Mutating a nanobody against a DUF1871 domain-containing protein

The target is a DUF1871 domain-containing protein from Eubacteriales: MKDIIMTIINDWDPIGLFPMAPTDEYISEIEKIQEVLKSNNYMTIGQLAFEINNIFLKTFGDEVYTKSLNECKKIAAEIINKVDEK

The starting binder is a nanobody, numbered sequentially along its chain: EVQLVESGGGLVQAGGSLRLFCAASGFTFPVLIDAWLRQAPGKRREWVALIFASGATLYAKSVKDRFTISRDNAKNTVSLQMNSLKPEDTAIYFCAKRFTAGGTAEASWGQGTQVTVSS

A model of the two together, with the target as the first chain:
């Protein structure tokens, strides 16, 4: 689960930190996403997207984190689909 | 060819201040982020201050309210004002620029400058 989330979040790179930062730079956000998924076995794409959006907004603020909720829905769909395949 | 050179490092007493400078040459791509990063012995490299093309800034929690990143586009320099320095701030400090070349995210780095904070 964590490796799947890390691959998707690092490829997304919503703050633009790569390649300047090490590959585990988003580990705190990834762990929060993992915790959210473990706490709800039936999480919808919309619910996960809302949580992802809030995690990044809280960490980085709205002047730095400027991705849309629609973009978060795409990311959430990728996560749920890949996690469900396992 | 892109070159970044840091300066302004040195030895300072705890509570003191230093100002680091990053001079850039050879850049032909729009810079999306100017950054200062640091690496202490035995630790992973961490970013400490970012300034985005928009002018927005972001600071690591450990340096917020003590460090200030600034950009002077006319002089093609980026600086880091470091106040209220602590021994934990001892590290090699690097400037970096994040840009996109041919659709790929890339970064250029300086060689680093040593900052040592004595107690």
């Amino acid at each position: 689960m964590k490796d799947i989330i890390m691959t998707i979040i690092n490829d997304w790179d919503p703050i633009g930190l790569f390649p300047m930062a090490p590959t585990d730079e988003y580990i705190s956000e990834i762990e929060k996403i993992q915790e959210v998924l473990k706490s709800n076995n039936y999480m919808t794409i919309g619910q996960l997207a809302f949580e992802i959006n809030n995690i990044f907004l809280k960490t980085f603020g709205d002047e730095v984190y400027t991705k849309s909720l629609n973009e978060c829905k795409k990311i959430a769909a990728e996560i749920i689909n890949k996690v469900d395949e396992k | 060819e892109v070159q970044l050179v840091e300066s302004g490092g040195g030895l300072v007493q705890a509570g003191g201040s230093l100002r680091l400078f990053c001079a850039a040459s050879g850049f032909t791509f729009p810079v999306l982020i100017d950054a200062w990063l640091r690496q202490a012995p035995g630790k992973r490299r961490e970013w400490v201050a970012l300034i985005f093309a928009s002018g927005a800034t972001l600071y690591a929690k450990s340096v917020k309210d003590r460090f200030t990143i600034s950009r002077d586009n006319a002089k093609n320099t980026v600086s880091l004002q470091m106040n209220s320095l602590k021994p934990e701030d001892t590290a090699i400090y690097f400037c970096a620029k994040r840009f996109t070349a041919g659709g790929t995210a890339e970064a250029s780095w300086g060689q680093g400058t040593q900052v040592t904070v004595s107690s």

Every structure and binding outcome here comes from a prediction of the interface, and none from measurement.

Q: Does serine in place of binder Ala35, with tryptophan in place of Ala107, reduce the hold on the target?

A: Yes, the predicted hold is reduced. Ala35 in CDR1 originally rests against target Met20, and Ala107 in CDR3 against target Pro19, but the mutant cannot be placed reliably. Either the polar hydroxyl or the bulky ring could be responsible. The starting design stays.

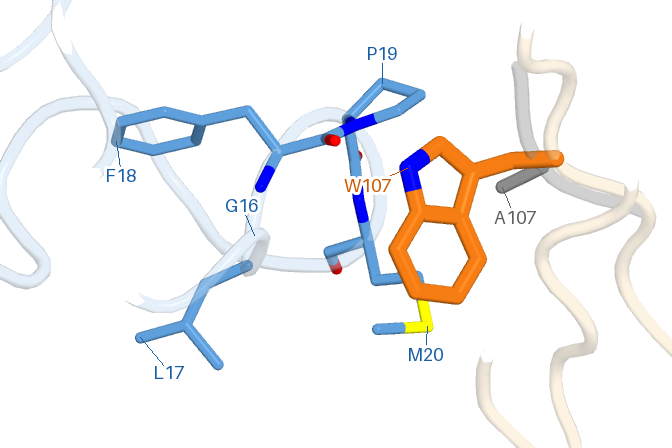
Tryptophan in place of Ala107, overlaid on the earlier pose near target Pro19 and Met20, with the old side chain gray, the new one orange and the target blue. These views use one predicted model apiece and draw its polar contacts as dashes; the text follows the consensus of the predictions, so the two can differ.

Q: Is the mutant with glutamate in place of both binder Arg98 and Thr100 predicted to bind more strongly?

A: No, it is predicted to bind more weakly. Arg98 in CDR3 forms a salt bridge with target Asp13, hydrogen-bonds to the backbone of Gly16 and Phe18, and lies against Gly16 and Met20. Thr100 has no stable contact. The mutant has no dependable pose, plausibly because Glu98 repels Asp13, though the two mutations are not separated.

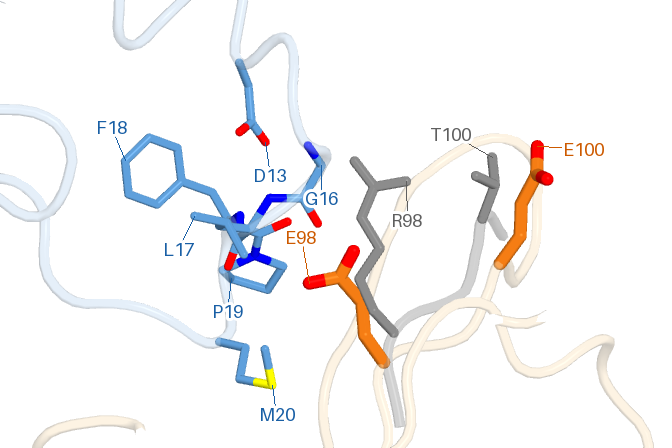
Glutamate in place of Arg98 and Thr100, with target Asp13 and Gly16 through Met20.

Q: What is the expected effect of valine in place of binder Leu58?

A: It is expected to diminish binding. Leu58 in CDR2 sits against target Phe60 and Val64, and with valine no convincing complex emerges. Valine is also hydrophobic, but may be too short to reach this patch.

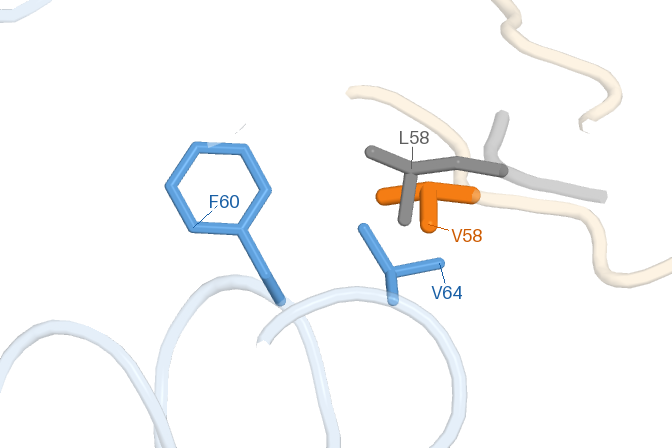
Valine in place of Leu58, with target Phe60 and Val64.

Q: Tryptophan in place of binder Phe52, with valine in place of Ala107: keep, cut or indifferent?

A: Indifferent; predicted binding is about level, and neither is carried forward. Trp52 in CDR2 meets target Ile15 and Val64 as phenylalanine does. Val107 retains target Pro19 and adds Met20, while binder Ala35 loses its contact with Met20. The pair seems to redistribute packing without improving it.

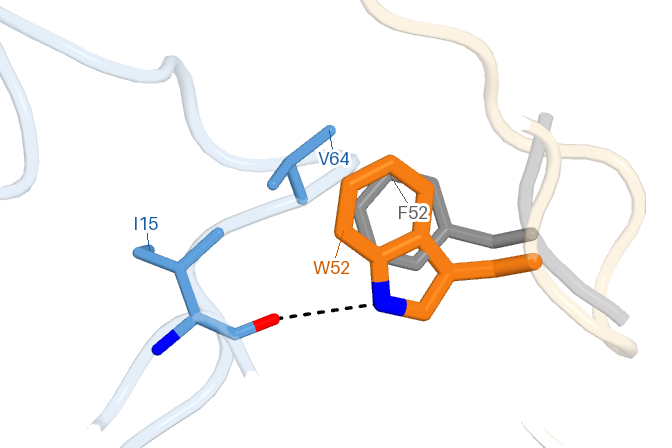
Tryptophan in place of Phe52, with target Ile15 and Val64.

Q: Does leucine in place of binder Ala105 loosen the hold on the target?

A: Yes, the modelled hold is looser. Ala105 in CDR3 only grazes target Phe18 and Pro19, and the mutant's placement is uncertain. A larger side chain may disturb how CDR3 settles against this target loop.

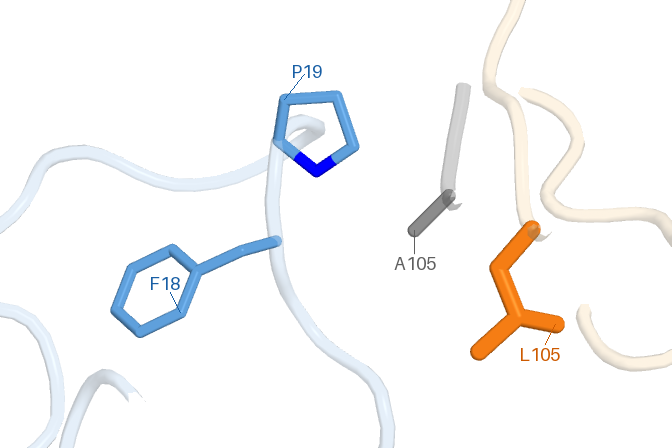
Leucine in place of Ala105, with target Phe18 and Pro19.

Q: Is the mutant with isoleucine in place of binder Thr57 predicted to bind more strongly?

A: Yes, stronger binding is predicted, and it becomes the best design so far. Thr57 in CDR2 just brushes target Val64, while Ile57 has no lasting contact with the target. The contacts do not explain the gain.

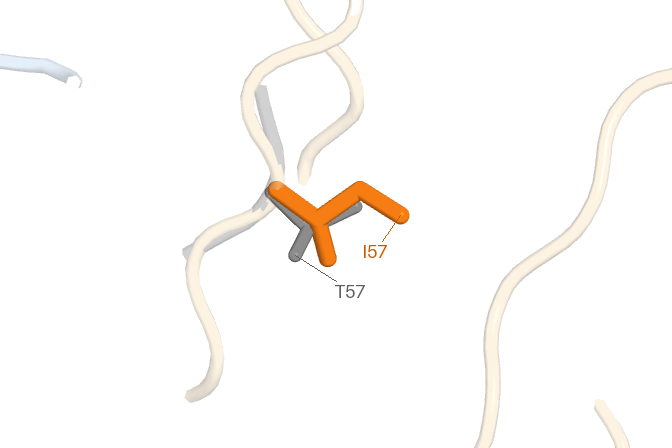
Isoleucine in place of Thr57, with no target residue close enough to draw.

Q: What effect is expected from tryptophan in place of binder Leu50?

A: It is expected to diminish binding relative to the Ile57 design. Leu50 in CDR2 lightly touches target Leu17, and the mutant yields no trustworthy pose. Whatever room lies beside the leucine may be too small for a rigid double ring.

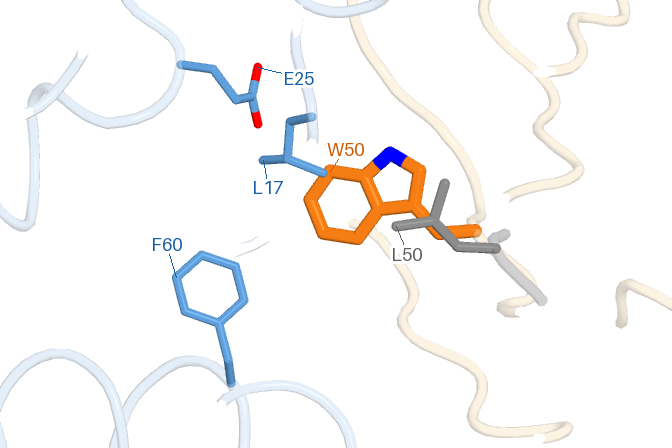
Tryptophan in place of Leu50, with target Leu17, Glu25 and Phe60.

Q: Methionine in place of binder Leu58, with asparagine in place of Arg98: keep, cut or indifferent?

A: Cut; computed binding worsens, and the binder's position becomes unclear. Asparagine lacks the charge for the salt bridge to target Asp13, and flexible methionine may fit target Phe60 and Val64 less well than leucine. This mutant alone cannot apportion the loss.

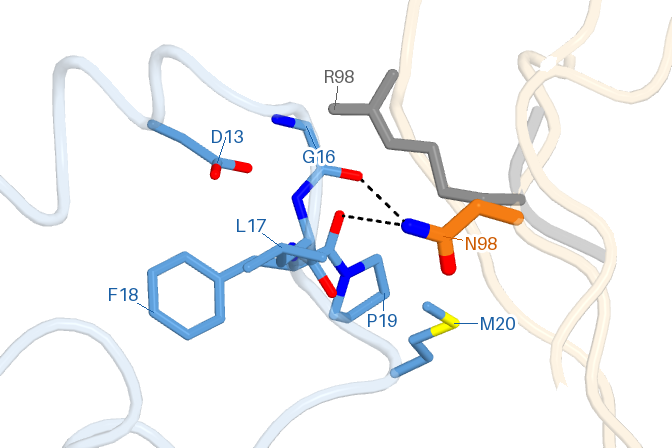
Asparagine in place of Arg98, with target Asp13 and Gly16 through Met20.

Q: Does arginine in place of binder Thr104 reduce the hold on the target?

A: No, the predicted hold becomes firmer, and Arg104 joins Ile57 in the best design so far. Neither side chain at this CDR3 position touches the target consistently. Added positive charge might complement the acidic target, but no contact demonstrates that.

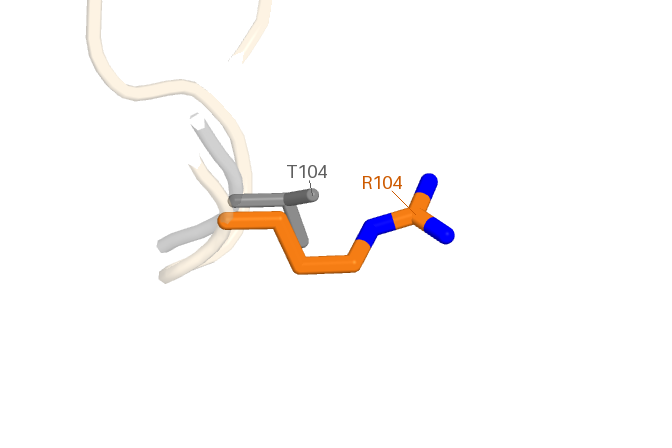
Arginine in place of Thr104, with no target residue near enough to show.

Q: Is the mutant with glutamate in place of binder Leu32 and tyrosine in place of Phe99 predicted to bind more strongly?

A: Yes, it is predicted to bind far more strongly, and both mutations enter the best design so far. Neither position 32 in CDR1 nor 99 in CDR3 engages the target steadily, before or after. They adjoin the binder's contact residues Ile33 and Arg98, so the more polar side chains may help arrange those loops. That is conjecture, and neither mutation can be credited alone.

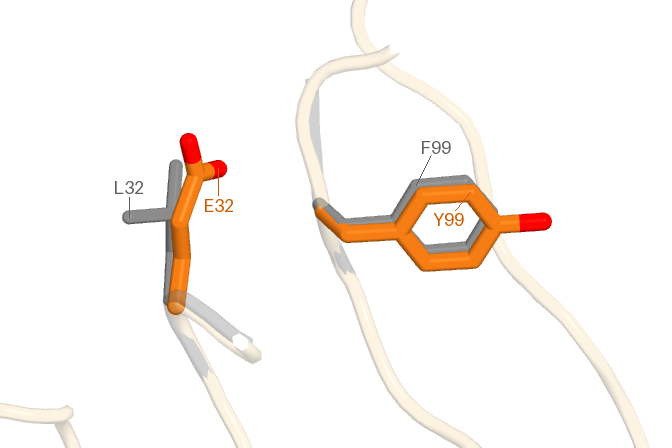
Glutamate in place of Leu32 and tyrosine in place of Phe99, with no target residue in drawing range.

Q: What is the expected effect of valine in place of binder Ile33, together with leucine in place of Ala105?

A: The pair is expected to diminish binding greatly. Ile33 in CDR1 lies against target Gly16 and Met20, whereas the shorter valine reaches only Met20. Leu105 now presses on target Pro19, and binder Trp47 gains packing against target Glu25, yet these additions do not compensate. Leucine at 105 is unfavorable alone in the starting design, so both mutations may contribute.

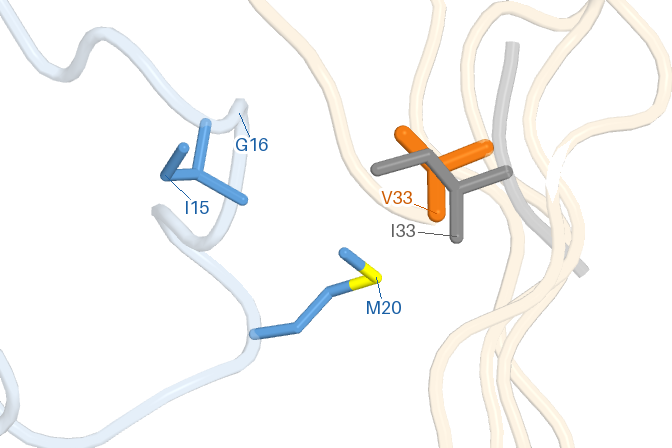
Valine in place of Ile33, with target Ile15, Gly16 and Met20.

Q: Asparagine in place of binder Arg98, on its own: keep, cut or indifferent?

A: Cut; predicted binding worsens sharply. Asn98 hydrogen-bonds to the target backbone at Gly16, Leu17, Phe18 and Met20, and still rests against Met20. However, the salt bridge to Asp13 is gone, and neither residue 98 nor binder Ile33 is packed against Gly16 any longer. Backbone hydrogen bonds apparently cannot replace arginine's charge and reach.

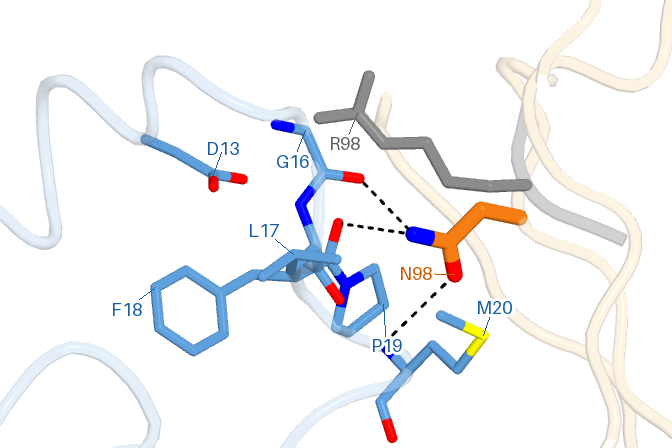
Asparagine in place of Arg98, with target Asp13, Gly16, Leu17, Phe18 and Met20.

Q: Does serine in place of both binder Arg98 and Ala105 weaken the hold on the target?

A: Yes, the computed hold is much weaker. Ser98 keeps only the contact with target Met20, giving up the salt bridge and backbone hydrogen bonds, and binder Ile33 again loses target Gly16. Ser105 skims target Phe18 and Pro19 much as alanine does. This suggests position 98 as the cause, without isolating it.

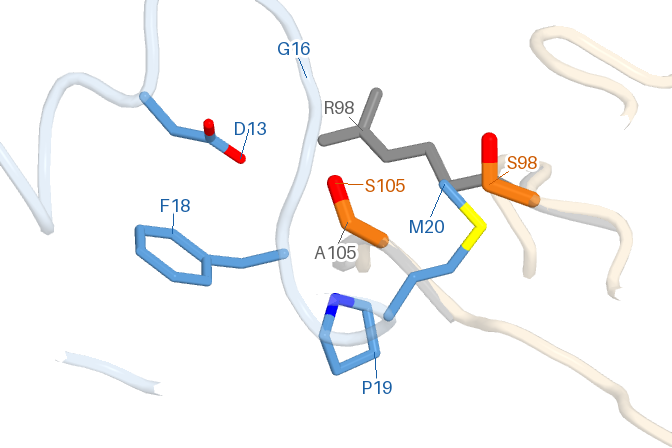
Serine in place of Arg98 and Ala105, with target Asp13, Gly16, Phe18, Pro19 and Met20.

Q: Is the mutant with phenylalanine in place of binder Arg98 predicted to bind more strongly?

A: No, far weaker binding is predicted, with no well-defined pose. Phenylalanine offers bulk, but its ring can neither form a salt bridge with target Asp13 nor donate hydrogen bonds to the target backbone. Size alone seems insufficient here.

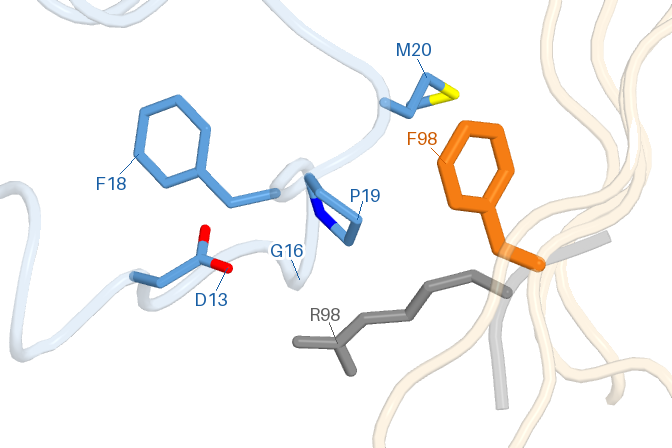
Phenylalanine in place of Arg98, with target Asp13, Gly16, Phe18 and Met20.

Q: What effect is expected from arginine in place of binder Ala96?

A: It is expected to diminish binding severely. Ala96, at the base of CDR3, is among the residues surrounding target Met20, and the mutant cannot be positioned with confidence. A long, charged side chain probably intrudes on the nonpolar space that the methionine occupies.

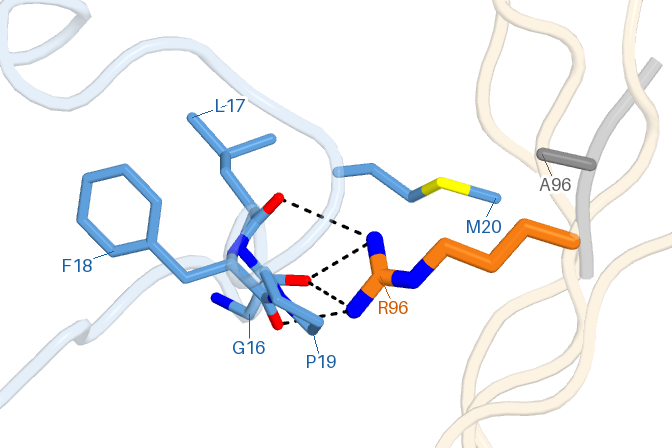
Arginine in place of Ala96, with target Gly16 through Met20.

Q: Leucine in place of binder Arg98: keep, cut or indifferent?

A: Cut; modelled binding is far worse. Leu98 makes none of arginine's polar bonds and only glancing contact with target Gly16, Phe18, Pro19 and Met20. Elsewhere in the binder, Ile33 loses Gly16, framework Arg45 loses its hydrogen bond to the Met20 backbone, and Ala107 trades Pro19 for Met20. Arg98 thus appears to help seat the whole target loop.

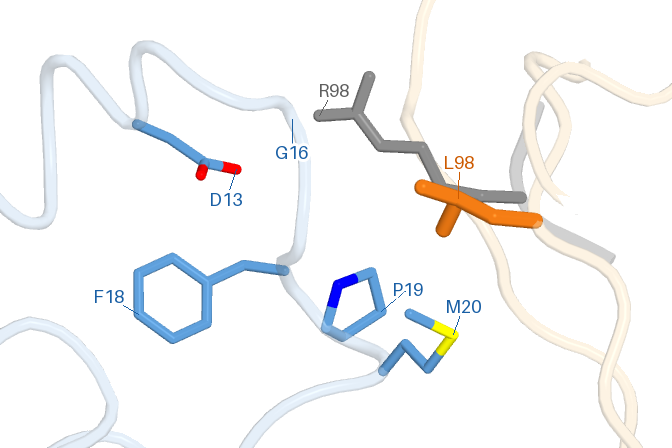
Leucine in place of Arg98, with target Asp13, Gly16, Phe18, Pro19 and Met20.

Q: Does threonine in place of binder Ile33 reduce the hold on the target?

A: Yes, the predicted hold is reduced, so isoleucine stays. Like valine, threonine keeps target Met20 but loses Gly16, while binder Trp47 gains packing against target Glu25. Since a polar and a nonpolar replacement lose the same contact, isoleucine's extra length is probably what matters.

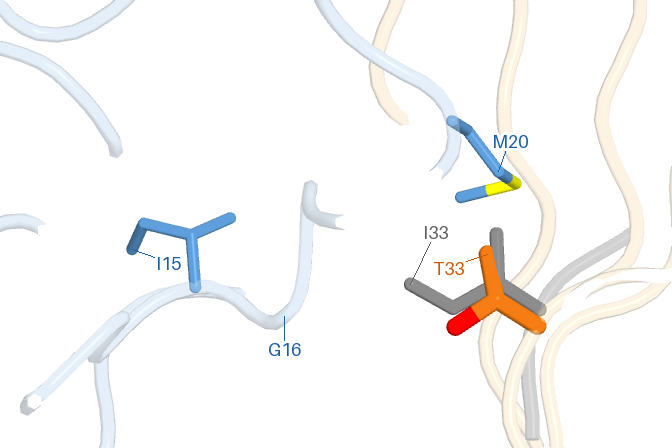
Threonine in place of Ile33, with target Ile15, Gly16 and Met20.

The best design overall has glutamate in place of Leu32, isoleucine in place of Thr57, tyrosine in place of Phe99 and arginine in place of Thr104. It is predicted to bind far better than the starting design, with moderate confidence in the modelled interface.

Its sequence is: EVQLVESGGGLVQAGGSLRLFCAASGFTFPVEIDAWLRQAPGKRREWVALIFASGAILYAKSVKDRFTISRDNAKNTVSLQMNSLKPEDTAIYFCAKRYTAGGRAEASWGQGTQVTVSS

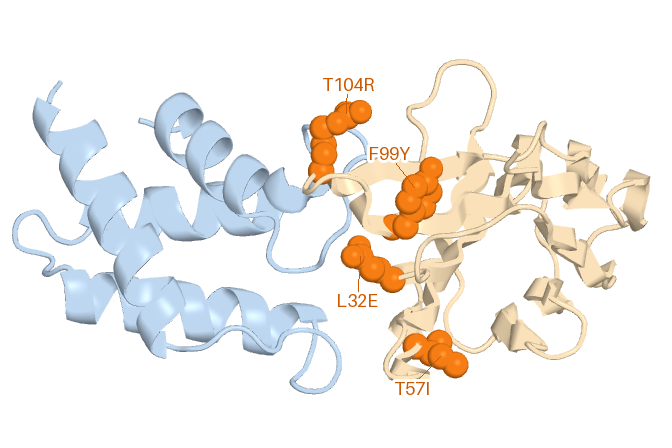
The final complex, with the target pale blue, the binder pale orange and the side chains that differ from the start as orange spheres.

The predictions most clearly favor arginine at binder position 98, where it pairs with target Asp13 and hydrogen-bonds to the neighboring loop. They also favor a nonpolar enclosure for target Met20, formed by binder Ile33, Ala35, Leu37, Ala96 and Trp109, with isoleucine's reach at 33 and a small side chain at 96. In CDR2, they favor an aromatic residue at 52 against target Ile15 and Val64, and leucine at 58 against target Phe60 and Val64.

Other contacts in the final model are untested by mutation. Binder Arg44 forms salt bridges with target Asp24 and Glu25, binder Arg45 and Trp47 hydrogen-bond to the target's Met20 backbone and Glu25 respectively, and binder Ala56 rests against target Glu63.

The predicted gains all come from positions without stable target contact: Ile57, Arg104, and Glu32 with Tyr99 as a pair. The predictions favor keeping these, and avoiding replacement of Arg98, shorter side chains at 33 or 58, and bulkier ones at 50, 96 or 105.